Antibody Fv variants against the copper chaperone CopZ

A phenylalanine stands out from a short helix on the bacterial copper chaperone CopZ. With a nearby proline and valine it forms a hydrophobic patch, bordered by glutamates, and this is the site our antibody Fv covers. All structures and binding changes described here are a computational model's predictions, not observations.

Target sequence: MTTKTFQMETLTCPSCVAKIEGMLKRTKGVEESEVLFNASKVKVTFDESVISAETIQENIEKLGFEVLGVK

Starting design: VH: QVELVQSGAEVKKPGESLKISCKGSGYESTIFFIGWVRQAPGKGLEWMGIIYFESIDTRYSPSFQGQVTISADKSISTAYLQWSSLKASDTAMYYCARIDGAYGEYGTMYWGQGTLVTVSS VL: DIALTQPASVSGSPGQSITISCTGTSSDFGDLDYVSWYQQHPGKAPKLMIYEVSKRPSGVSNRFSGSKSGNTASLTISGLQAEDEADYYCSSELRSQSIPVFGGGTKLTVL

Predicted structure:
Amino acid sequence: MTTKTFQMETLTCPSCVAKIEGMLKRTKGVEESEVLFNASKVKVTFDESVISAETIQENIEKLGFEVLGVK
Amino acid sequence: QVELVQSGAEVKKPGESLKISCKGSGYESTIFFIGWVRQAPGKGLEWMGIIYFESIDTRYSPSFQGQVTISADKSISTAYLQWSSLKASDTAMYYCARIDGAYGEYGTMYWGQGTLVTVSS
Amino acid sequence: DIALTQPASVSGSPGQSITISCTGTSSDFGDLDYVSWYQQHPGKAPKLMIYEVSKRPSGVSNRFSGSKSGNTASLTISGLQAEDEADYYCSSELRSQSIPVFGGGTKLTVL
């Protein structure tokens, strides 16, 4: 299990937060997820043998939200 | 079904503190926001601030930053709006509303019944 | 610092269609995909009529429709009825704001 934090462009949209959390809760290989609304960060714990950080970033960006960095 | 029940009407004097509540039922998750909305007599609706129930993160409109405190207790599904020192201009109807995008995608379909707060000397 | 502008009032006769506009500035308009419309009768909590620009919740008449063009969202009420007489608010989640905002509201009078 690996934990990565995705730095987002400012999350000003409650509906945006709800879409990101909902997508992550449905994504195979994601064990835990948390949107840090005030920090505009998305913290994800996942199984790297099932899904990559790059795929998680792509899924977030497909919803229309820009990822600025991953740590 | 989701339901929001607010605490009862309040009559207060300037300078007194107050904490009003919005209790939810029928929730299956914490992936939603509760927002507080003010409506002064004869006036329009104003979003005061929001709280994300999953993380307990809050944000306030600039007009209300530093004027009120929004909080929540996840264990009893309740959000709060609190003043440390009421002013006569705080006289208004206060609504809570659920902002839900994850499972229902209905926006703010669920509203509390309102809490009338009257502040007079 | 007004983010959303609505006309103060509109009127129509029974059976007509009316449109209520909700306009933001280009610098204040973030994501128009999250525009909602609320109906409020006197003494009652607001009722959601339209969300995500054009979607209707279950139980809302198809006489109510929403659209957007540029920085303007619109609520259209067709087949106007006396019960439609109320205040109408748009609300949007704007990139330039830390929370949702309401427009100033529009009083609809049915003549």

Numbering is sequential along each chain. Binder residues are labelled VH or VL, and unlabelled residues belong to CopZ. At the start, VH Phe33 lies against Pro14, Val17 and Phe37, VH Tyr52 hydrogen-bonds to Glu21, and VL Glu93 hydrogen-bonds to Ser15.

The first variant changes VH alanine 102 to aspartate, at a CDR-H3 position with no stable target contact. Think of this mutation as neutral for predicted binding. The model cannot place the aspartate reliably, so it offers no structural explanation. The starting design remains the running best.

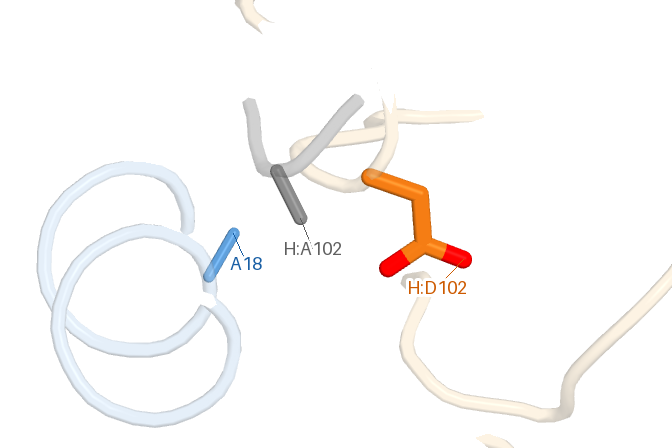
VH alanine 102 (gray) to aspartate (orange), with the target's Ala18 in blue. These views use one predicted model apiece and draw its polar contacts as dashes; some don't hold up in repeat predictions, and the text doesn't count them.

The next variant combines VH glutamate 54 to arginine, VH tyrosine 103 to glutamate and VL serine 96 to glycine. VH Glu54, in CDR-H2, sits near the like-charged Glu21, while the other two make no lasting contact. Per the model, the combination probably boosts affinity, and it becomes the running best. VH Arg54 forms salt bridges with Glu21 and Glu32, bonds to the Ser33 backbone and rests on Glu34. VH Glu103 grazes Lys25, and VL Gly96 stays clear. Turning repulsion into attraction is the likeliest reason, though this variant does not isolate it.

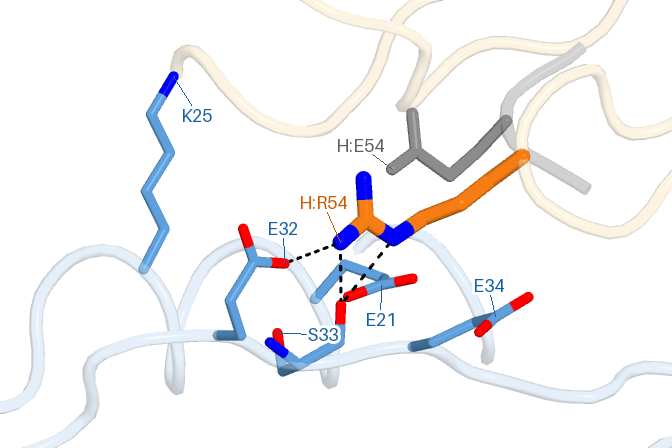
VH glutamate 54 to arginine, with Glu21, Glu32, Ser33 and Glu34.

VH serine 55 to asparagine alters the neighboring residue, which only brushes the stretch from Glu34 to Phe37. Modeling suggests that the binder gains affinity, and the mutation is carried forward. VH Asn55 hydrogen-bonds to Glu34 and the Val35 backbone, so the longer amide probably reaches this strand better than the hydroxyl does.

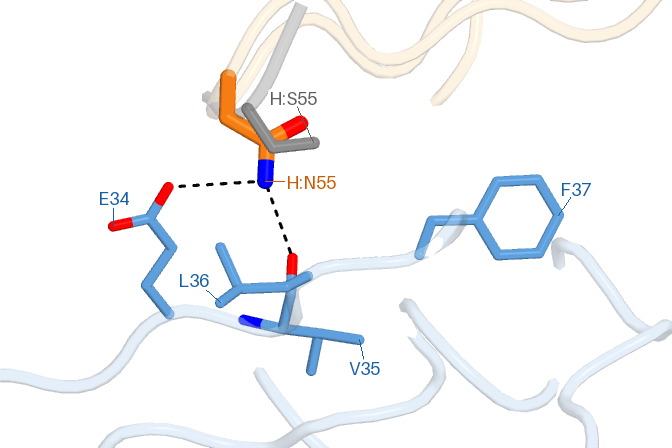
VH serine 55 to asparagine, with Glu34, Val35, Leu36 and Phe37.

VL isoleucine 99 to phenylalanine enlarges a CDR-L3 residue that has no consistent hold on CopZ. The binder carrying it roughly matches the running best in predicted binding, and the mutation is not kept. The ring finds no partner either, and VH Arg59 loses its hydrogen bond to Asn38 at no apparent cost.

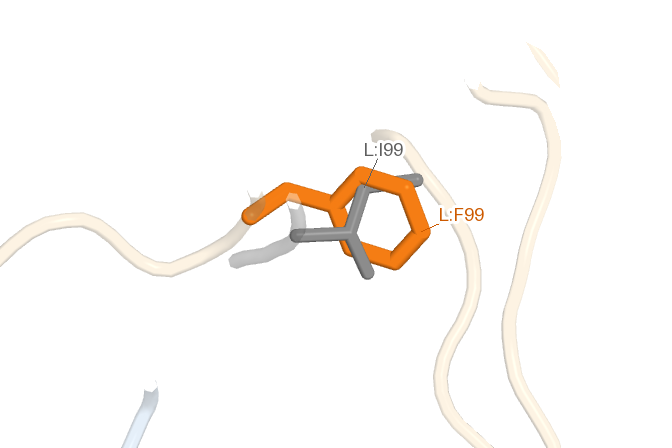
VL isoleucine 99 to phenylalanine, with no target residue near enough to draw.

Another variant joins VH serine 29 to phenylalanine, VH glutamate 103 to threonine and VL proline 100 to glutamine. The serine is off the interface, the glutamate now skims Gly22 and Arg26, and the proline sits against Pro14. Think of this set as a predicted downgrade to binding. None of the new residues engages the target, and VH Ile31 slips off Glu21. Lost packing at Pro14 is a plausible cause, but the mutations cannot be separated.

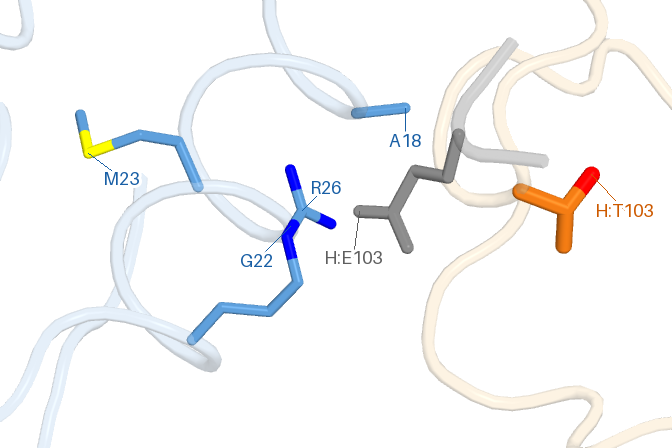
VH glutamate 103 to threonine, with Ala18, Gly22, Met23 and Arg26.

VH aspartate 57 to glycine comes with VH aspartate 100 to phenylalanine. VH Asp57, in CDR-H2, lies against Phe37 and Asn38 and bonds to their backbone, whereas VH Asp100, in CDR-H3, has no stable contact. Per the model, the pair probably boosts affinity greatly, and it becomes the running best. VH Gly57 hardly touches the target, but VH Phe100 covers Pro14 and Ala18, and VH Ile99 settles onto Pro14. Some contacts lapse, including the salt bridge to Glu32. The ring likely buries nonpolar helix surface, while glycine may let the binder seat more closely.

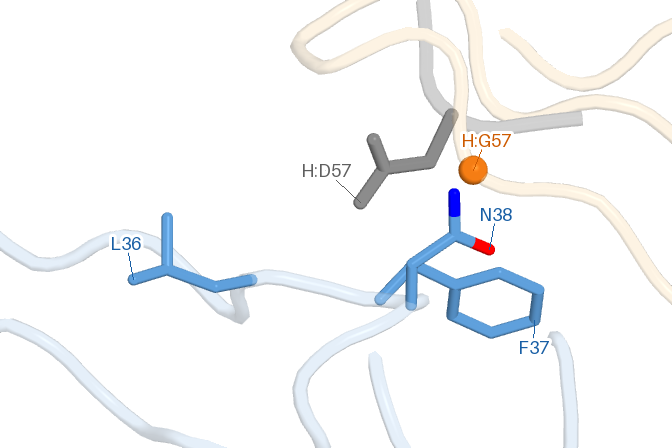
VH aspartate 57 to glycine, with Leu36, Phe37 and Asn38.

The following variant changes VH threonine 58 to alanine, VH arginine 59 to tyrosine and VL serine 98 to leucine. The threonine's backbone bonds to Asn38, the arginine leans on Phe37 and bonds to the backbones of Leu11 and Phe37, and the serine grazes Thr12 through Pro14. Modeling suggests that the binder loses a great deal of affinity. VH Tyr59 still meets Phe37 and bonds to Asn38, and VL Leu98 reaches Thr12, but those backbone bonds are gone, as is the packing of VH Ile50 on Phe37. The new contacts apparently fail to compensate.

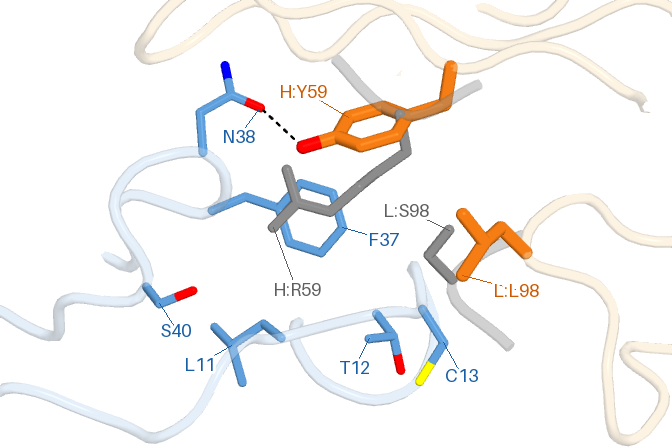
VH arginine 59 to tyrosine and VL serine 98 to leucine, with Leu11, Thr12, Phe37 and Asn38.

VH glycine 57 to valine adds a branched side chain where glycine just brushes Phe37 and Asn38. This binder falls far short of the running best in predicted binding. The valine presses on Asn38, but VH Tyr52 leaves Phe37, VH Thr58 loses its bond to Asn38, and VH Ile99 leaves Pro14. Bulk here seems to displace the surrounding interface.

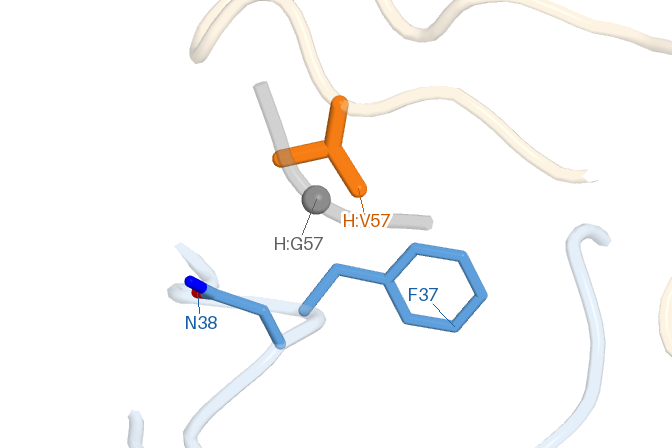
VH glycine 57 to valine, with Phe37 and Asn38.

Next come VH asparagine 55 to aspartate, VH tyrosine 106 to leucine and VL serine 98 to tyrosine. The asparagine bonds to Glu34 and Val35, the CDR-H3 tyrosine covers Pro14 and Ser15, and the serine lightly touches Thr12 through Pro14. Think of the combination as a downgrade to modelled binding. VH Asp55 shifts to the backbone of Phe37 and Asn38, VH Leu106 moves to Ala18 and Lys19, and VL Tyr98 meets Thr12. Repulsion from Glu34 and reduced cover on Pro14 may outweigh new salt bridges elsewhere, to Lys19 and Arg26.

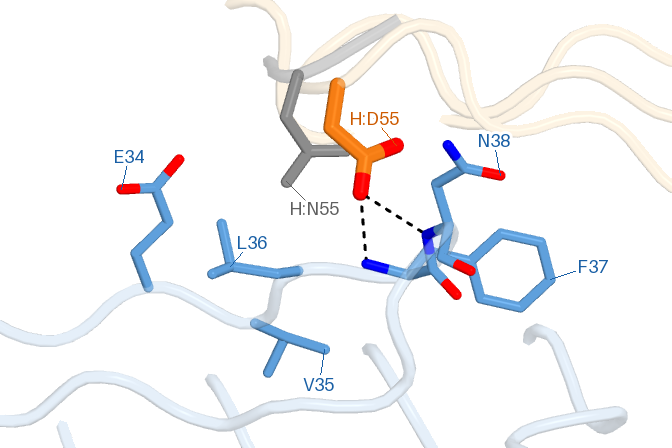
VH asparagine 55 to aspartate, with Glu34 through Asn38.

VH glycine 57 to aspartate restores the starting residue at the light contact with Phe37 and Asn38, leaving VH Phe100 in place. Per the model, this probably lowers affinity sharply. The aspartate regains its backbone hydrogen bonds, yet VH Ile99 leaves Pro14, just as with valine. Glycine therefore matters in its own right in this design, perhaps because its small size or flexibility lets both VH loops fit at once.

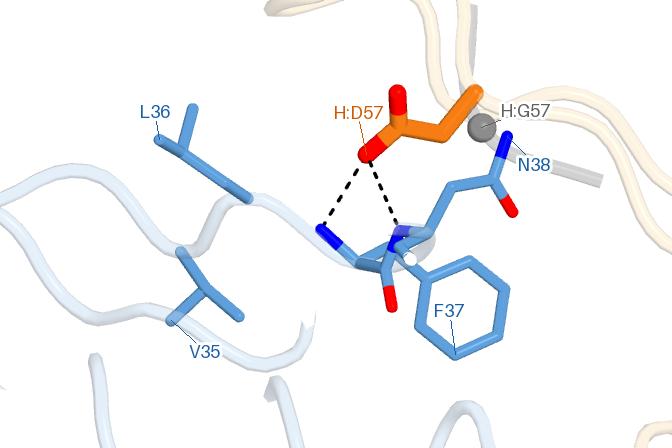
VH glycine 57 to aspartate, with Val35, Leu36, Phe37 and Asn38.

VH glycine 57 to tyrosine, at the same spot, is paired with VL glutamate 93 to tyrosine. That CDR-L3 glutamate touches Cys13 and bonds to both the side chain and backbone of Ser15. Modeling suggests a large loss of affinity. Neither tyrosine is placed with confidence, so contacts cannot explain the result, although it agrees with the other replacements of VH Gly57.

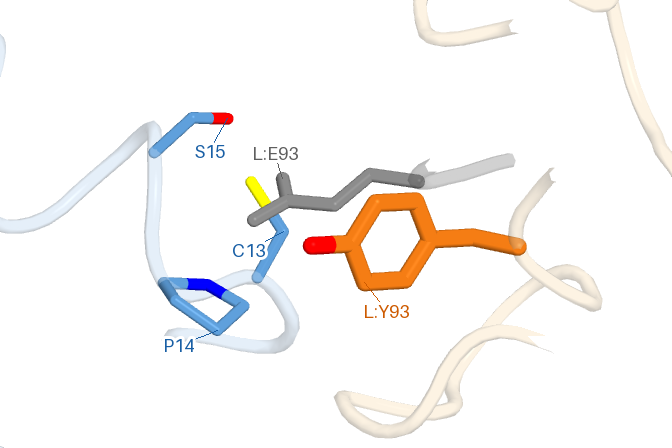
VL glutamate 93 to tyrosine, with Cys13, Pro14 and Ser15.

Another pair is VH tyrosine 52 to phenylalanine and VH tyrosine 106 to glutamate. The former tyrosine lies on Val17 and Phe37 and bonds to Glu21, and the latter covers Pro14 and Ser15. The resulting binder is predicted to underperform the running best by a wide margin. VH Phe52 keeps its packing but has no hydroxyl for Glu21, VH Glu106 disengages, and VH Phe100 loses Pro14. Either the missing bond or the uncovered proline could be responsible.

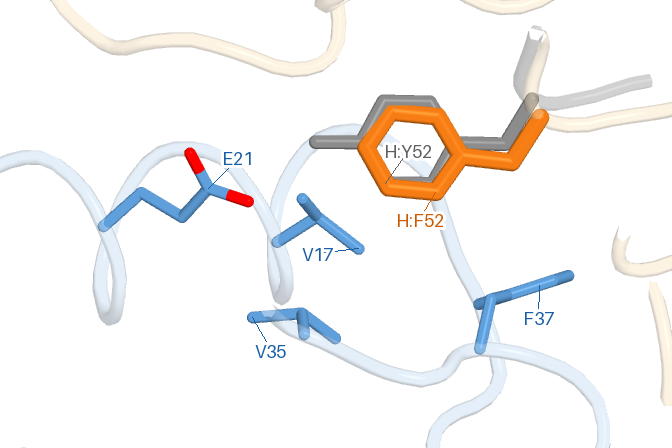
VH tyrosine 52 to phenylalanine, with Val17, Glu21, Val35 and Phe37.

VL isoleucine 99 to leucine reshapes a residue that now grazes Thr12. Think of it as an expected downgrade to binding. The leucine makes no stable contact, and VH Ile31 comes off Ala18. These small changes do not clearly explain the loss.

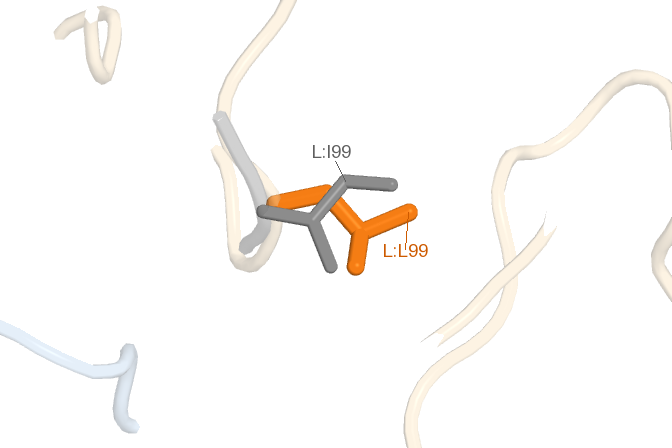
VL isoleucine 99 to leucine, with no target residue near enough to draw.

VH isoleucine 31 to lysine puts a charge where CDR-H1 rests on Ala18. Per the model, it probably lowers affinity substantially. The lysine only skims Glu21 and forms no salt bridge, while VH Phe100 loses Ala18 and VH Tyr106 loses Pro14 and Ser15. A nonpolar residue here may support the packing along this helix.

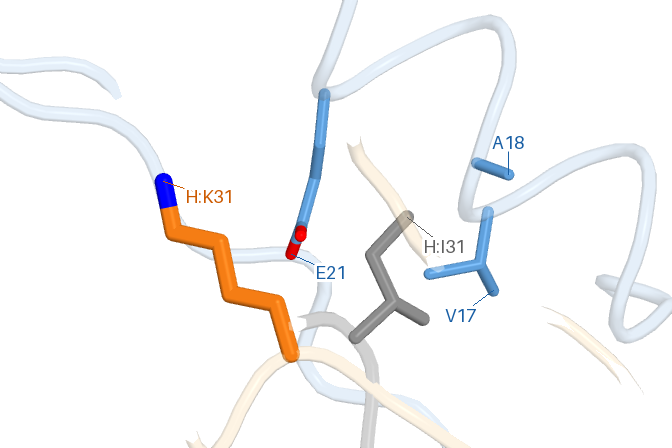
VH isoleucine 31 to lysine, with Val17, Ala18 and Glu21.

VH arginine 54 to tyrosine replaces the residue that pairs with Glu21, bonds to the Ser33 backbone and rests on Glu34. Modeling suggests that the binder loses much of its affinity. The tyrosine keeps only the packing, and VH Asn55 loses its bond to Glu34. This single mutation supports the inference that the acidic border favors a positive charge here.

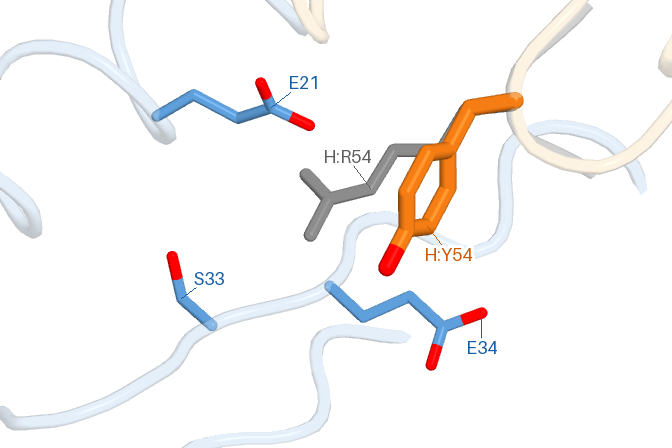
VH arginine 54 to tyrosine, with Glu21, Ser33 and Glu34.

VH isoleucine 50 to threonine changes a CDR-H2 residue that touches both Pro14 and Phe37. The binder carrying it trails the running best by a long way in computed binding. Threonine reaches neither residue, and VH Ile99 also loses Pro14. The smaller, more polar side chain probably leaves a gap in the hydrophobic center.

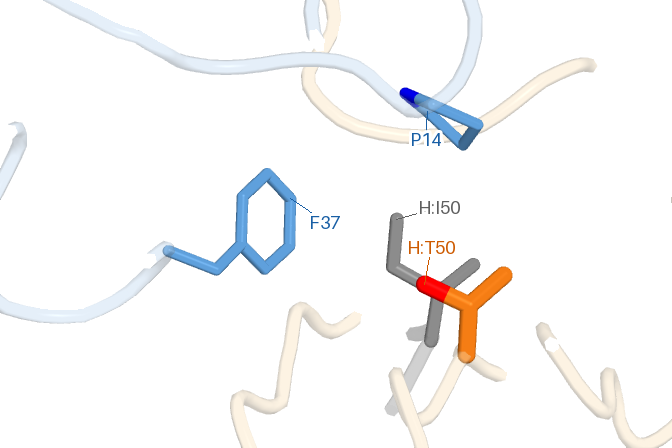
VH isoleucine 50 to threonine, with Pro14 and Phe37.

VH tyrosine 52 to leucine is combined with VH asparagine 55 to serine. The tyrosine engages Val17, Glu21 and Phe37, and the asparagine bonds to Glu34 and Val35. Think of the pair as a major downgrade to predicted binding. VH Leu52 retains only Phe37, while VH Ser55 keeps the Val35 backbone bond and touches Leu36. Losing the bonds to both glutamates, along with the Val17 packing, is the likely cost.

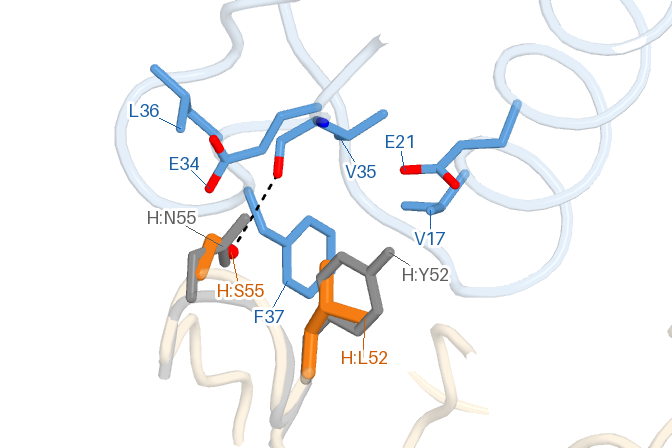
VH tyrosine 52 to leucine and VH asparagine 55 to serine, with Val17, Glu21, Glu34, Val35 and Phe37.

The best design overall is the variant that introduces VH Gly57 and VH Phe100, and it also carries VH Arg54, VH Asn55, VH Glu103 and VL Gly96. It is predicted to bind far better than the start, with moderate confidence in the modelled interface.

Final design: VH: QVELVQSGAEVKKPGESLKISCKGSGYESTIFFIGWVRQAPGKGLEWMGIIYFRNIGTRYSPSFQGQVTISADKSISTAYLQWSSLKASDTAMYYCARIFGAEGEYGTMYWGQGTLVTVSS VL: DIALTQPASVSGSPGQSITISCTGTSSDFGDLDYVSWYQQHPGKAPKLMIYEVSKRPSGVSNRFSGSKSGNTASLTISGLQAEDEADYYCSSELRGQSIPVFGGGTKLTVL

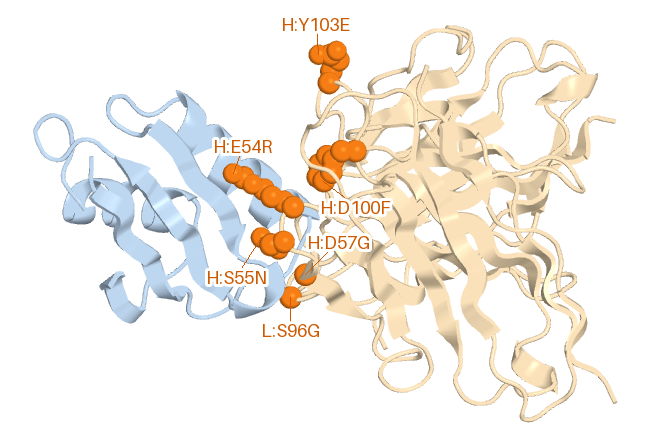
The final complex, with CopZ in pale blue, the binder in pale orange and the side chains that differ from the start as orange spheres.

The predictions favor a binder that covers Pro14, Val17, Ala18 and Phe37 with aliphatic and aromatic side chains, here VH Ile31, VH Phe33, VH Ile50, VH Ile99, VH Phe100 and VH Tyr106. Along the acidic border they favor a positive charge at VH Arg54 and neutral hydrogen-bond donors at VH Asn55 and VH Tyr52. Beside Phe37 and Asn38 they favor VH Gly57, even over a residue that makes more contacts of its own. VH Arg59 and VL Glu93 bond to the target's backbone and look worth keeping, although, like VH Tyr52 and VH Tyr106, they are only changed alongside other mutations.

The predictions argue against a side chain at VH position 57, lysine at VH position 31, a small polar residue at VH position 50 and, less directly, acidic residues facing Glu21 or Glu34. An added contact is not expected to help if it unseats the packing around Pro14 and Phe37.